Biochemist: The target is UPF0235 protein A3H29_11520, from an unclassified Acidobacteriota bacterium.

Target sequence: MLADPAAEMIAPAPGGVLLAVRIVPRAGRSGVAGIRDGALLVRVNAPPVEGAANAELIEVLARLLDVPKRAVTIVAGERSRLKRVRVEGMTVEDVNAKCRMPNAQ

Starting nanobody: QVQLVESGGGLVRPGGSLRLSCAASGSIFNFGNMGWYRQAPGKQRELVARIFSSGSTFYADSVKGRFTISRDNAKNAVYLQMNSLKPEDTAVYYCNAFSSGYTNSEYWGQGTQVTVSS

Here is the predicted structure of the unmutated complex.
Amino acid sequence: MLADPAAEMIAPAPGGVLLAVRIVPRAGRSGVAGIRDGALLVRVNAPPVEGAANAELIEVLARLLDVPKRAVTIVAGERSRLKRVRVEGMTVEDVNAKCRMPNAQ
Amino acid sequence: QVQLVESGGGLVRPGGSLRLSCAASGSIFNFGNMGWYRQAPGKQRELVARIFSSGSTFYADSVKGRFTISRDNAKNAVYLQMNSLKPEDTAVYYCNAFSSGYTNSEYWGQGTQVTVSS
């Protein structure tokens, strides 16, 4: 299995996808800021402490992907700016499309 | 205020087909996604299929190629065509509607029983 930058950011998983995310805390506004180093870059207003930034990240991603917050789970990197996030009920193609066109919402 | 009403469940033999319908009533507006979940006795509710307002769809692996979700926005209705039914598809099927808009609203139907048995 060959690694692909797009495949590494978004990978298939049972019931959905895994998504690589890098947060930028205390950014002044929240939202998707692009793709960098194989991860989705997400700005959050919250400080970089585990609970506040993670909750805001889940809200940003749920809105981007148009899914309930319960469909979005941080599965690794809860105390890190680089996180792995599981998204239930979406395909790799759908997530990739929404990540590349966040203003289409 | 918003109610989702499922219909079309019933008893069917293996290999048969059913079409579930979900109609929204009350004060309703466009939802960003709608879907079908199912729950068998003693199991957790699981996502079966989802359809977004864009028309994009998702299916659980266990139903791919057999089930088709569709949406009629003019009638505020969602359908699940279930073909090649198997006993393991036996469950209560629930309609779900979600909007990630200003109020983040989510609604569930009361459920309709689907039983696949010889």
């Amino acid at each position: 299995m060959l690694a692909d930058p797009a495949a590494e950011m978004i990978a298939p998983a049972p019931g959905g996808v895994l998504l690589a995310v890098r947060i930028v805390p205390r950014a002044g506004r929240s939202g998707v800021a692009g793709i960098r180093d194989g991860a989705l870059l997400v700005r959050v207003n919250a400080p970089p402490v585990e609970g506040a930034a993670n909750a805001e990240l889940i809200e940003v991603l749920a809105r981007l992907l148009d899914v309930p917050k319960r469909a979005v789970t941080i599965v690794a990197g809860e105390r890190s700016r680089l996180k792995r996030v599981r998204v239930e009920g979406m395909t790799v193609e759908d997530v990739n499309a929404k990540c590349r066109m966040p203003n289409a919402q | 205020q918003v109610q989702l009403v499922e219909s079309g469940g019933g008893l069917v033999r293996p290999g048969g087909s059913l079409r579930l319908s979900c109609a929204a009533s009350g004060s309703i507006f466009n939802f960003g996604n709608m879907g079908w979940y199912r729950q068998a006795p003693g199991k957790q509710r699981e996502l079966v299929a989802r359809i977004f307002s864009s028309g994009s769809t998702f299916y659980a692996d266990s139903v791919k190629g057999r089930f088709t979700i569709s949406r009629d926005n003019a009638k505020n209705a969602v359908y699940l065509q279930m073909n090649s039914l198997k006993p393991e598809d036996t469950a209560v099927y629930y309609c779900n509607a979600f909007s990630s808009g200003y109020t983040n609203s989510e609604y569930w139907g009361q459920g309709t029983q689907v039983t696949v048995s010889s």

How does the nanobody sit?

Structural biologist: All structures and outcomes here are computed, with no affinity measured. Numbering runs sequentially along each chain. Binder F52 and F98 flank the target's D66–V67–P68 loop, while N33 and S100 hydrogen-bond to D66. Binder F58 covers target G15, G89 and M90, and R50 bonds to the backbone of E88 and G89. Binder S56 reaches target D94, and Y37 and E106 engage target R70.

Biochemist: Does F52T+S56T lose or gain affinity against this parent?

Structural biologist: It is predicted to lose heavily, with no reliable pose. In the parent, the CDR2 ring of F52 lies against target D66, V67 and M90, and S56 bonds to D94. Threonine probably covers too little of that hydrophobic patch, though either mutation could contribute.

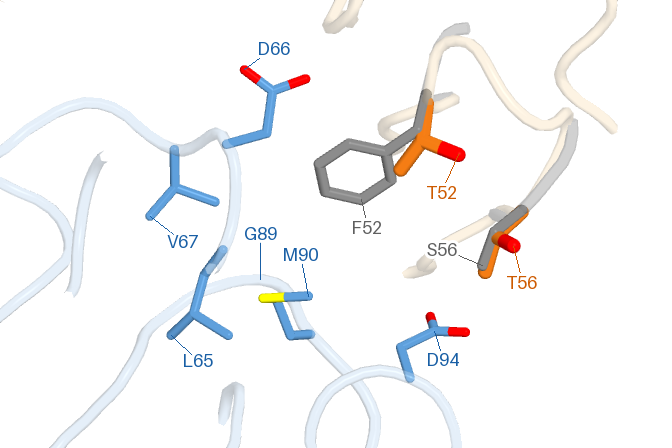
F52T+S56T overlaid on the parent's pose near target V67, M90 and D94, with old side chains gray, new ones orange and target residues blue. These views use one predicted model apiece and draw its polar contacts as dashes; the discussion ignores those that don't recur across predictions.

Biochemist: How does G101Q look for binding?

Structural biologist: Promising: predicted binding improves, making this the new parent. Neither residue at this CDR3 position holds a steady contact, but binder Y37 gains a hydrogen bond and R50 a salt bridge, both to target E88. Replacing a flexible glycine may help indirectly.

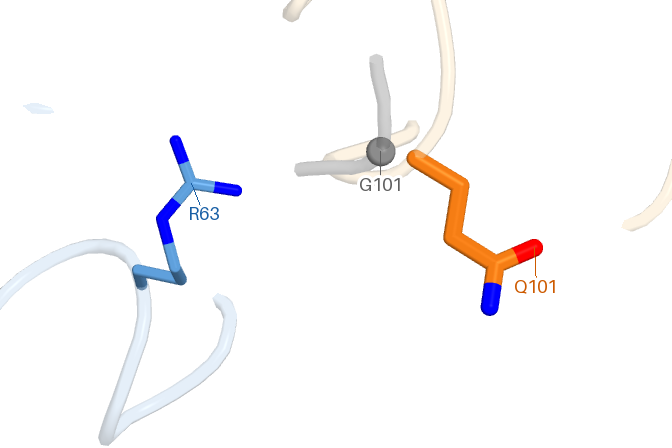
G101Q beside target R63.

Biochemist: How does N33W+F98V compare with the parent?

Structural biologist: It falls far short in the prediction and finds no convincing placement. N33, in CDR1, bonds to the target's D66 backbone, and F98, in CDR3, covers D66 through P68. Tryptophan may crowd that loop while valine leaves it exposed.

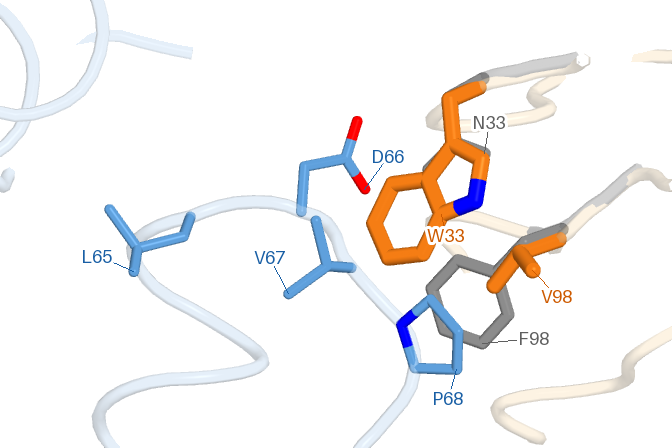
N33W+F98V overlaid on the parent's pose at target D66, V67 and P68.

Biochemist: Is N33V+F98L predicted to bind more strongly?

Structural biologist: No, it appears far weaker, again without a dependable pose. Valine's side chain cannot hydrogen-bond to target D66, and leucine offers P68 no flat ring. Either could matter.

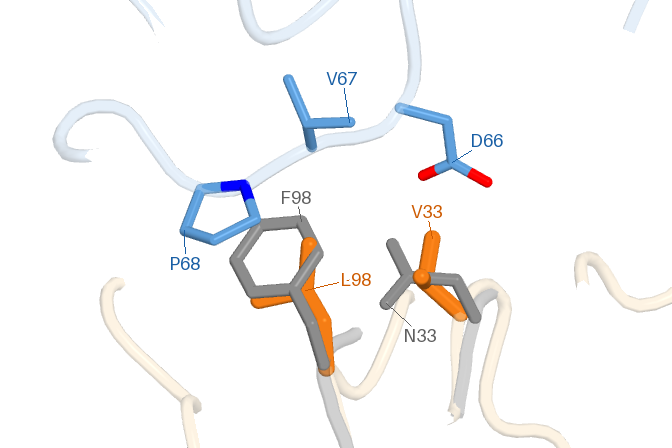
N33V+F98L superimposed on the parent's pose by target D66, V67 and P68.

Biochemist: Would dropping N33S+R50I+F52Y+S56A mean missing a better binder?

Structural biologist: No, predicted binding declines sharply and the placement is uncertain. Isoleucine cannot reproduce R50's bonds to target E88, and tyrosine brings a hydroxyl toward hydrophobic M90. With four mutations together, the cause stays open.

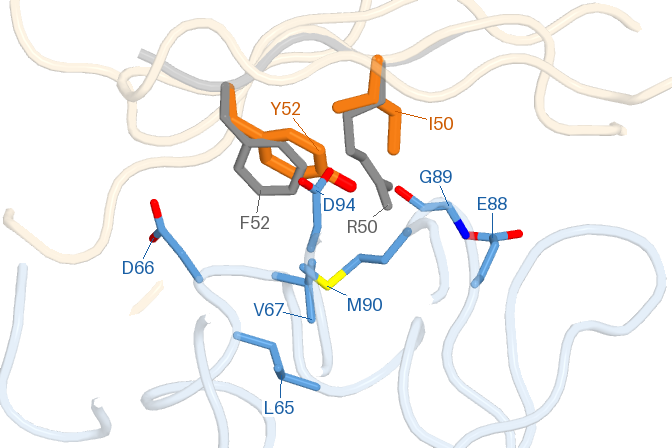
F52Y and R50I overlaid on the parent's pose near target V67, E88 and M90.

Biochemist: Does F98Y lose or gain affinity?

Structural biologist: Neither, by the prediction, so the parent stays. Tyrosine covers target D66, V67 and P68 just as phenylalanine does, suggesting that the ring does the work and the hydroxyl is tolerated.

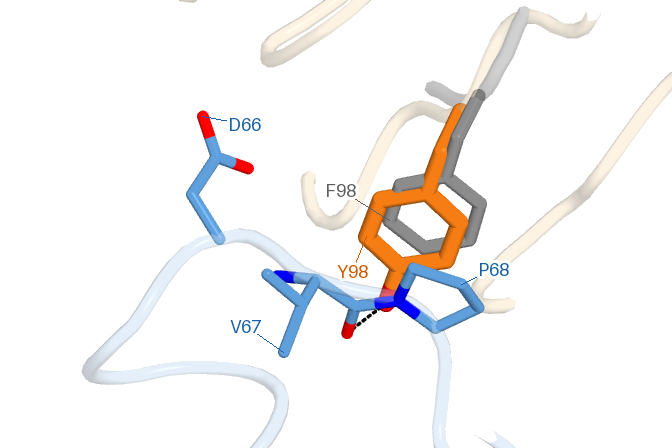
F98Y against target D66, V67 and P68.

Biochemist: How does N96S+Q101T look?

Structural biologist: Modelled binding improves, and both mutations carry forward. Position 96 gives up a faint touch on target R70, while T101 grazes R63. Binder S100 now rests against R63 and bonds to its backbone, although the Y37 bond and R50 salt bridge to target E88 disappear. CDR3 may fit the helix better, but neither mutation is isolated.

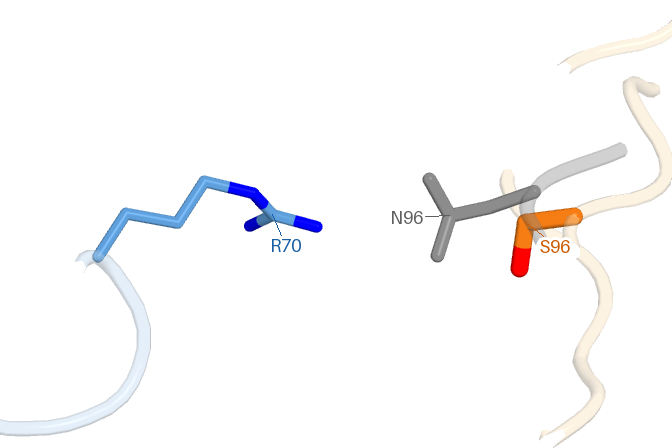
N96S near target R70.

Biochemist: How does G32R+F52L compare with that parent?

Structural biologist: It falls short in predicted affinity. In CDR1, R32 leans on target D66, which glycine only brushes. But leucine loses F52's contact with target M90, and binder R50 trades its E88 backbone bond for a salt bridge with D94. Losing the ring plausibly unsettles CDR2.

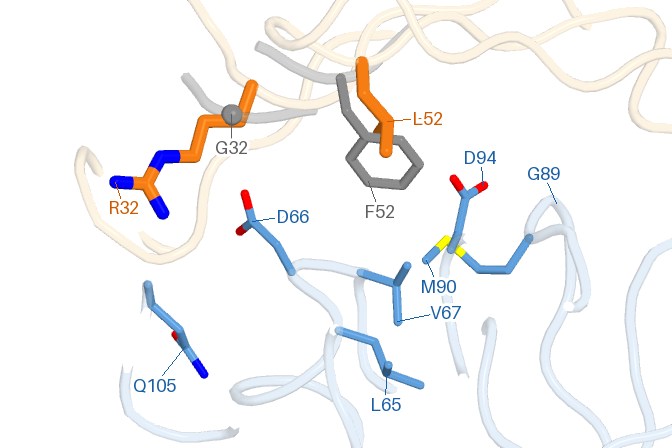
G32R+F52L near target D66, M90 and D94.

Biochemist: Is N33S predicted to bind more strongly?

Structural biologist: No, it appears comparable, and the parent is unchanged. Serine keeps the hydrogen bond to the target's D66 backbone, so either small polar side chain seems adequate.

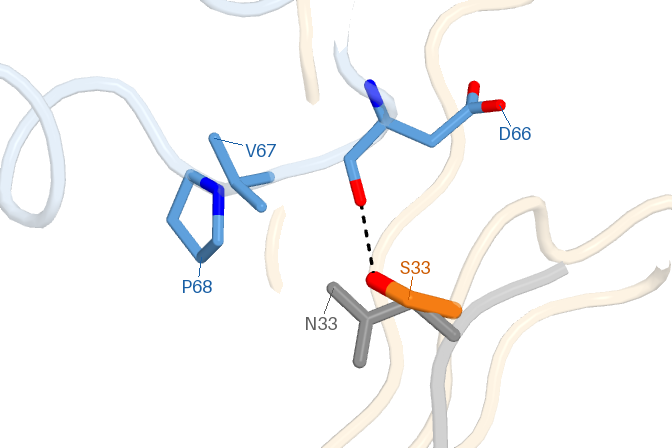
N33S beside target D66, V67 and P68.

Biochemist: I'm tempted to drop G32S+F98R. Would I miss a better binder?

Structural biologist: No, computed binding falls steeply, with no settled pose. G32 contributes little contact, so I suspect arginine, which replaces the ring on target V67 and P68 with a positive charge near R70.

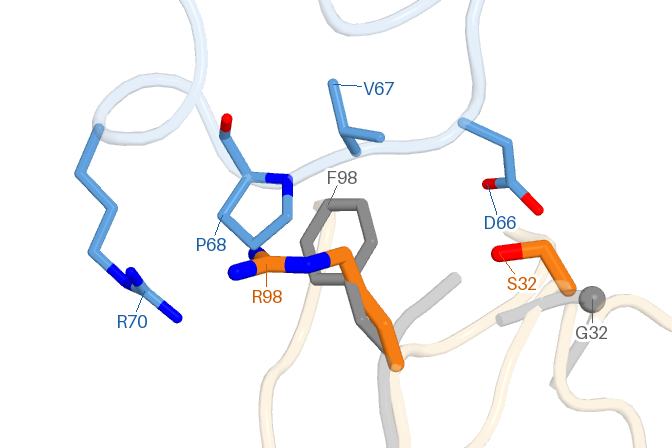
G32S+F98R overlaid on the parent's pose near target D66, P68 and R70.

Biochemist: Does G32K+N33S+F98Y+N104S lose or gain affinity?

Structural biologist: It gains predicted affinity and becomes the parent. K32 lies against acidic target D66, and S104, in CDR3, bonds to target E59 and R63, where asparagine holds no steady contact. Binder R50 also regains its salt bridge to target E88. S33 and Y98 preserve existing contacts and are each neutral alone in earlier parents, which points toward K32 or S104 without proving either.

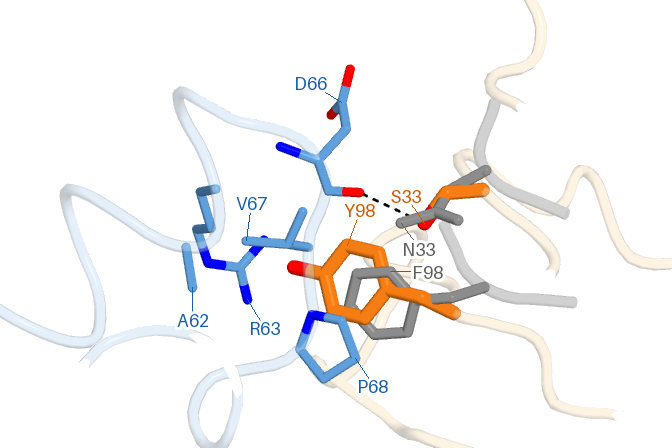
F98Y and N33S near target R63, D66, V67 and P68.

Biochemist: How does F58Y+Y98S look?

Structural biologist: Very poor; modelled binding deteriorates and no pose is trustworthy. Serine removes the ring from the target's D66–P68 loop. F58, in CDR2, fits against target G15, G16, G89 and M90, where an added hydroxyl might also lack room.

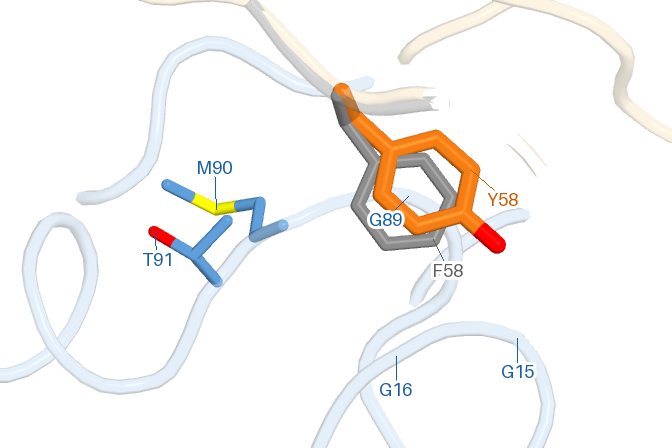
F58Y overlaid on the parent's pose near target G15, G16, G89 and M90.

Biochemist: How does R50K+S56E+Y98F+S100P compare with the parent?

Structural biologist: It is predicted to fall far short, with no clear docking position. Lysine has fewer donors than arginine for target E88 and G89, glutamate approaches acidic D94, and proline may disrupt the backbone bond from binder S100 to target R63. Phenylalanine, which serves earlier parents, is the least likely culprit.

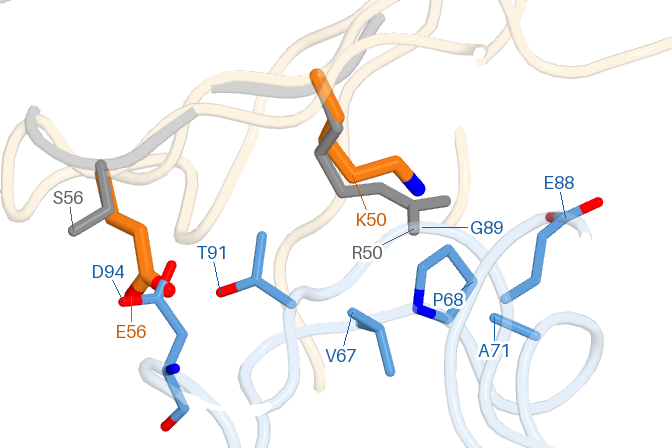
R50K and S56E superimposed on the parent's pose near target E88, G89 and D94.

Biochemist: Is S56I predicted to bind more strongly?

Structural biologist: No, it appears weaker. Serine only skims target D94, whereas isoleucine presses against it. The extra contact probably costs something, because it shields a carboxylate from water without offering a hydrogen bond.

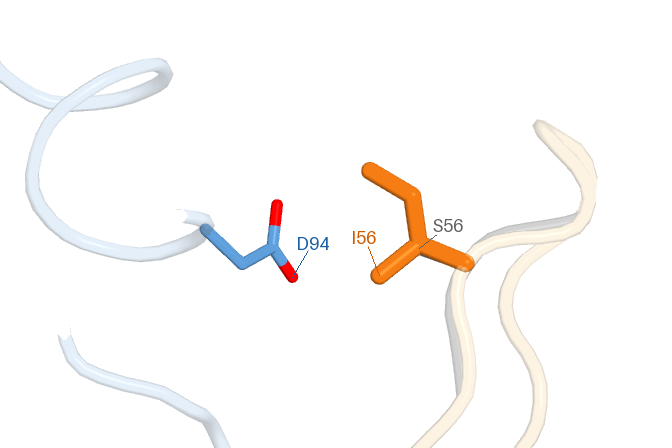
S56I beside target D94.

Biochemist: Would dropping S56G+Y98M mean missing a better binder?

Structural biologist: No, expected binding declines greatly. Glycine still grazes target D94 and methionine still covers D66 through P68, but binder R50 loses its salt bridge to target E88, and S100 its bond to R63. A flexible chain may brace the interface less well than a ring, though glycine could also loosen CDR2.

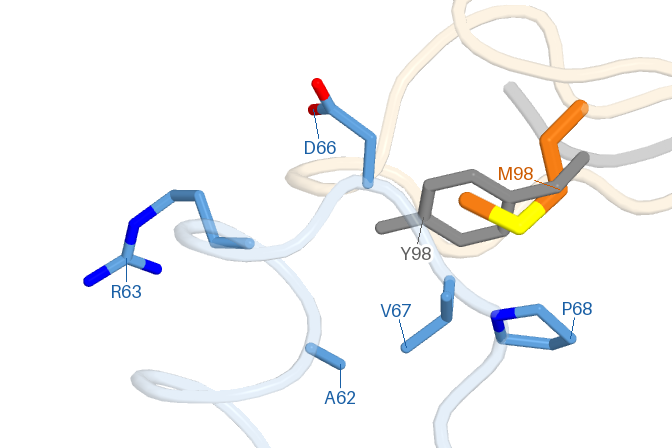
Y98M near target R63, D66, V67 and P68.

Biochemist: Does K32G+S33Q+Y98F+Y102D lose or gain affinity?

Structural biologist: It loses a great deal of predicted affinity. F98 keeps the ring contacts, but G32 hardly reaches target D66, and Q33 loses the bond to its backbone, perhaps through being too long. D102 gives up tyrosine's light touch on target R63, and the R50 salt bridge to target E88 goes too.

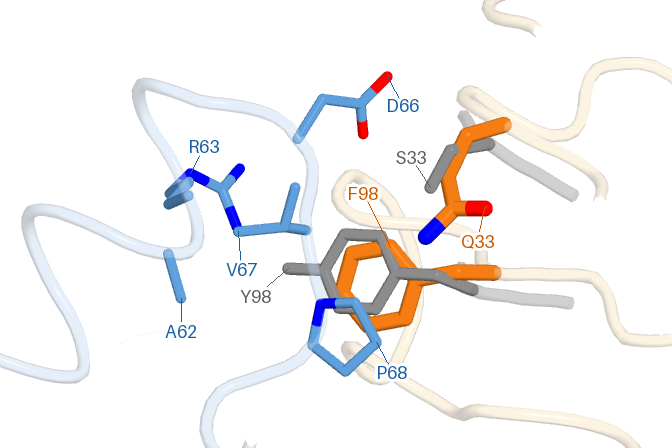
Y98F and S33Q near target D66, V67 and P68.

Biochemist: How does R50F+S56G+Y98L+Y102R look?

Structural biologist: Very poor; predicted binding drops, with no credible pose. Phenylalanine cannot supply R50's bonds to target E88 and G89, leucine removes the ring over P68, and R102 may bring like charge toward target R63. Their effects cannot be separated.

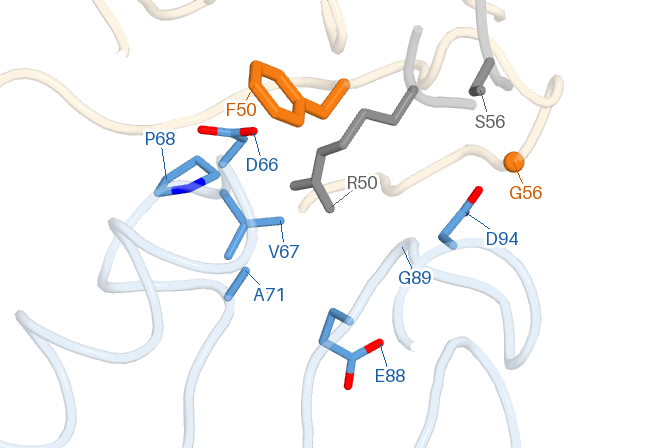
R50F and S56G overlaid on the parent's pose near target E88, G89 and D94.

Biochemist: Which design comes out best overall?

Structural biologist: The one carrying G32K+N33S+N96S+F98Y+G101T+N104S relative to the start. It is predicted to bind far better, with a confidently modelled interface.

Final sequence: QVQLVESGGGLVRPGGSLRLSCAASGSIFNFKSMGWYRQAPGKQRELVARIFSSGSTFYADSVKGRFTISRDNAKNAVYLQMNSLKPEDTAVYYCSAYSSTYTSSEYWGQGTQVTVSS

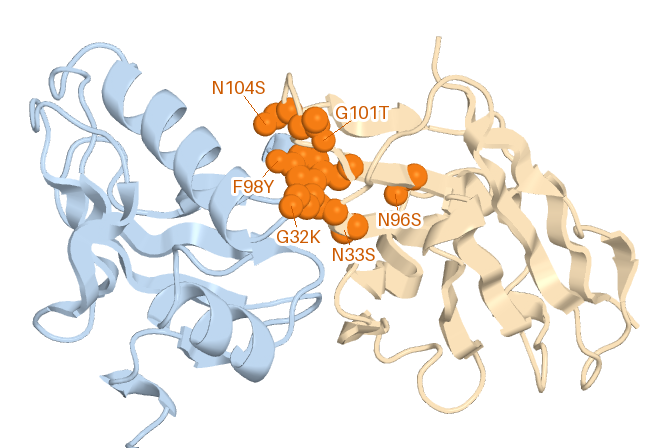
The final complex, with the target pale blue, the binder pale orange and side chains that differ from the start as orange spheres.

Biochemist: So what does this target want from a binder?

Structural biologist: The predictions favor aromatic cover for its D66–P68 loop and the patch around M90: phenylalanine or tyrosine at binder position 98, and phenylalanine at 52 and 58. Around those rings they favor a small hydrogen-bond donor at 33 for the target's D66 backbone, arginine at 50 for E88 and G89, and glutamate at 106 for R70. The best design also sets K32 against target D66, and S100 and S104 against the helix bearing E59 and R63.

They disfavor a bulky hydrophobic side chain at 56, beside target D94. Variants that remove the ring at 52 or 98, replace R50, or put a large or nonpolar residue at 33 all fare worse too, although each carries other mutations, so those cautions are inferences.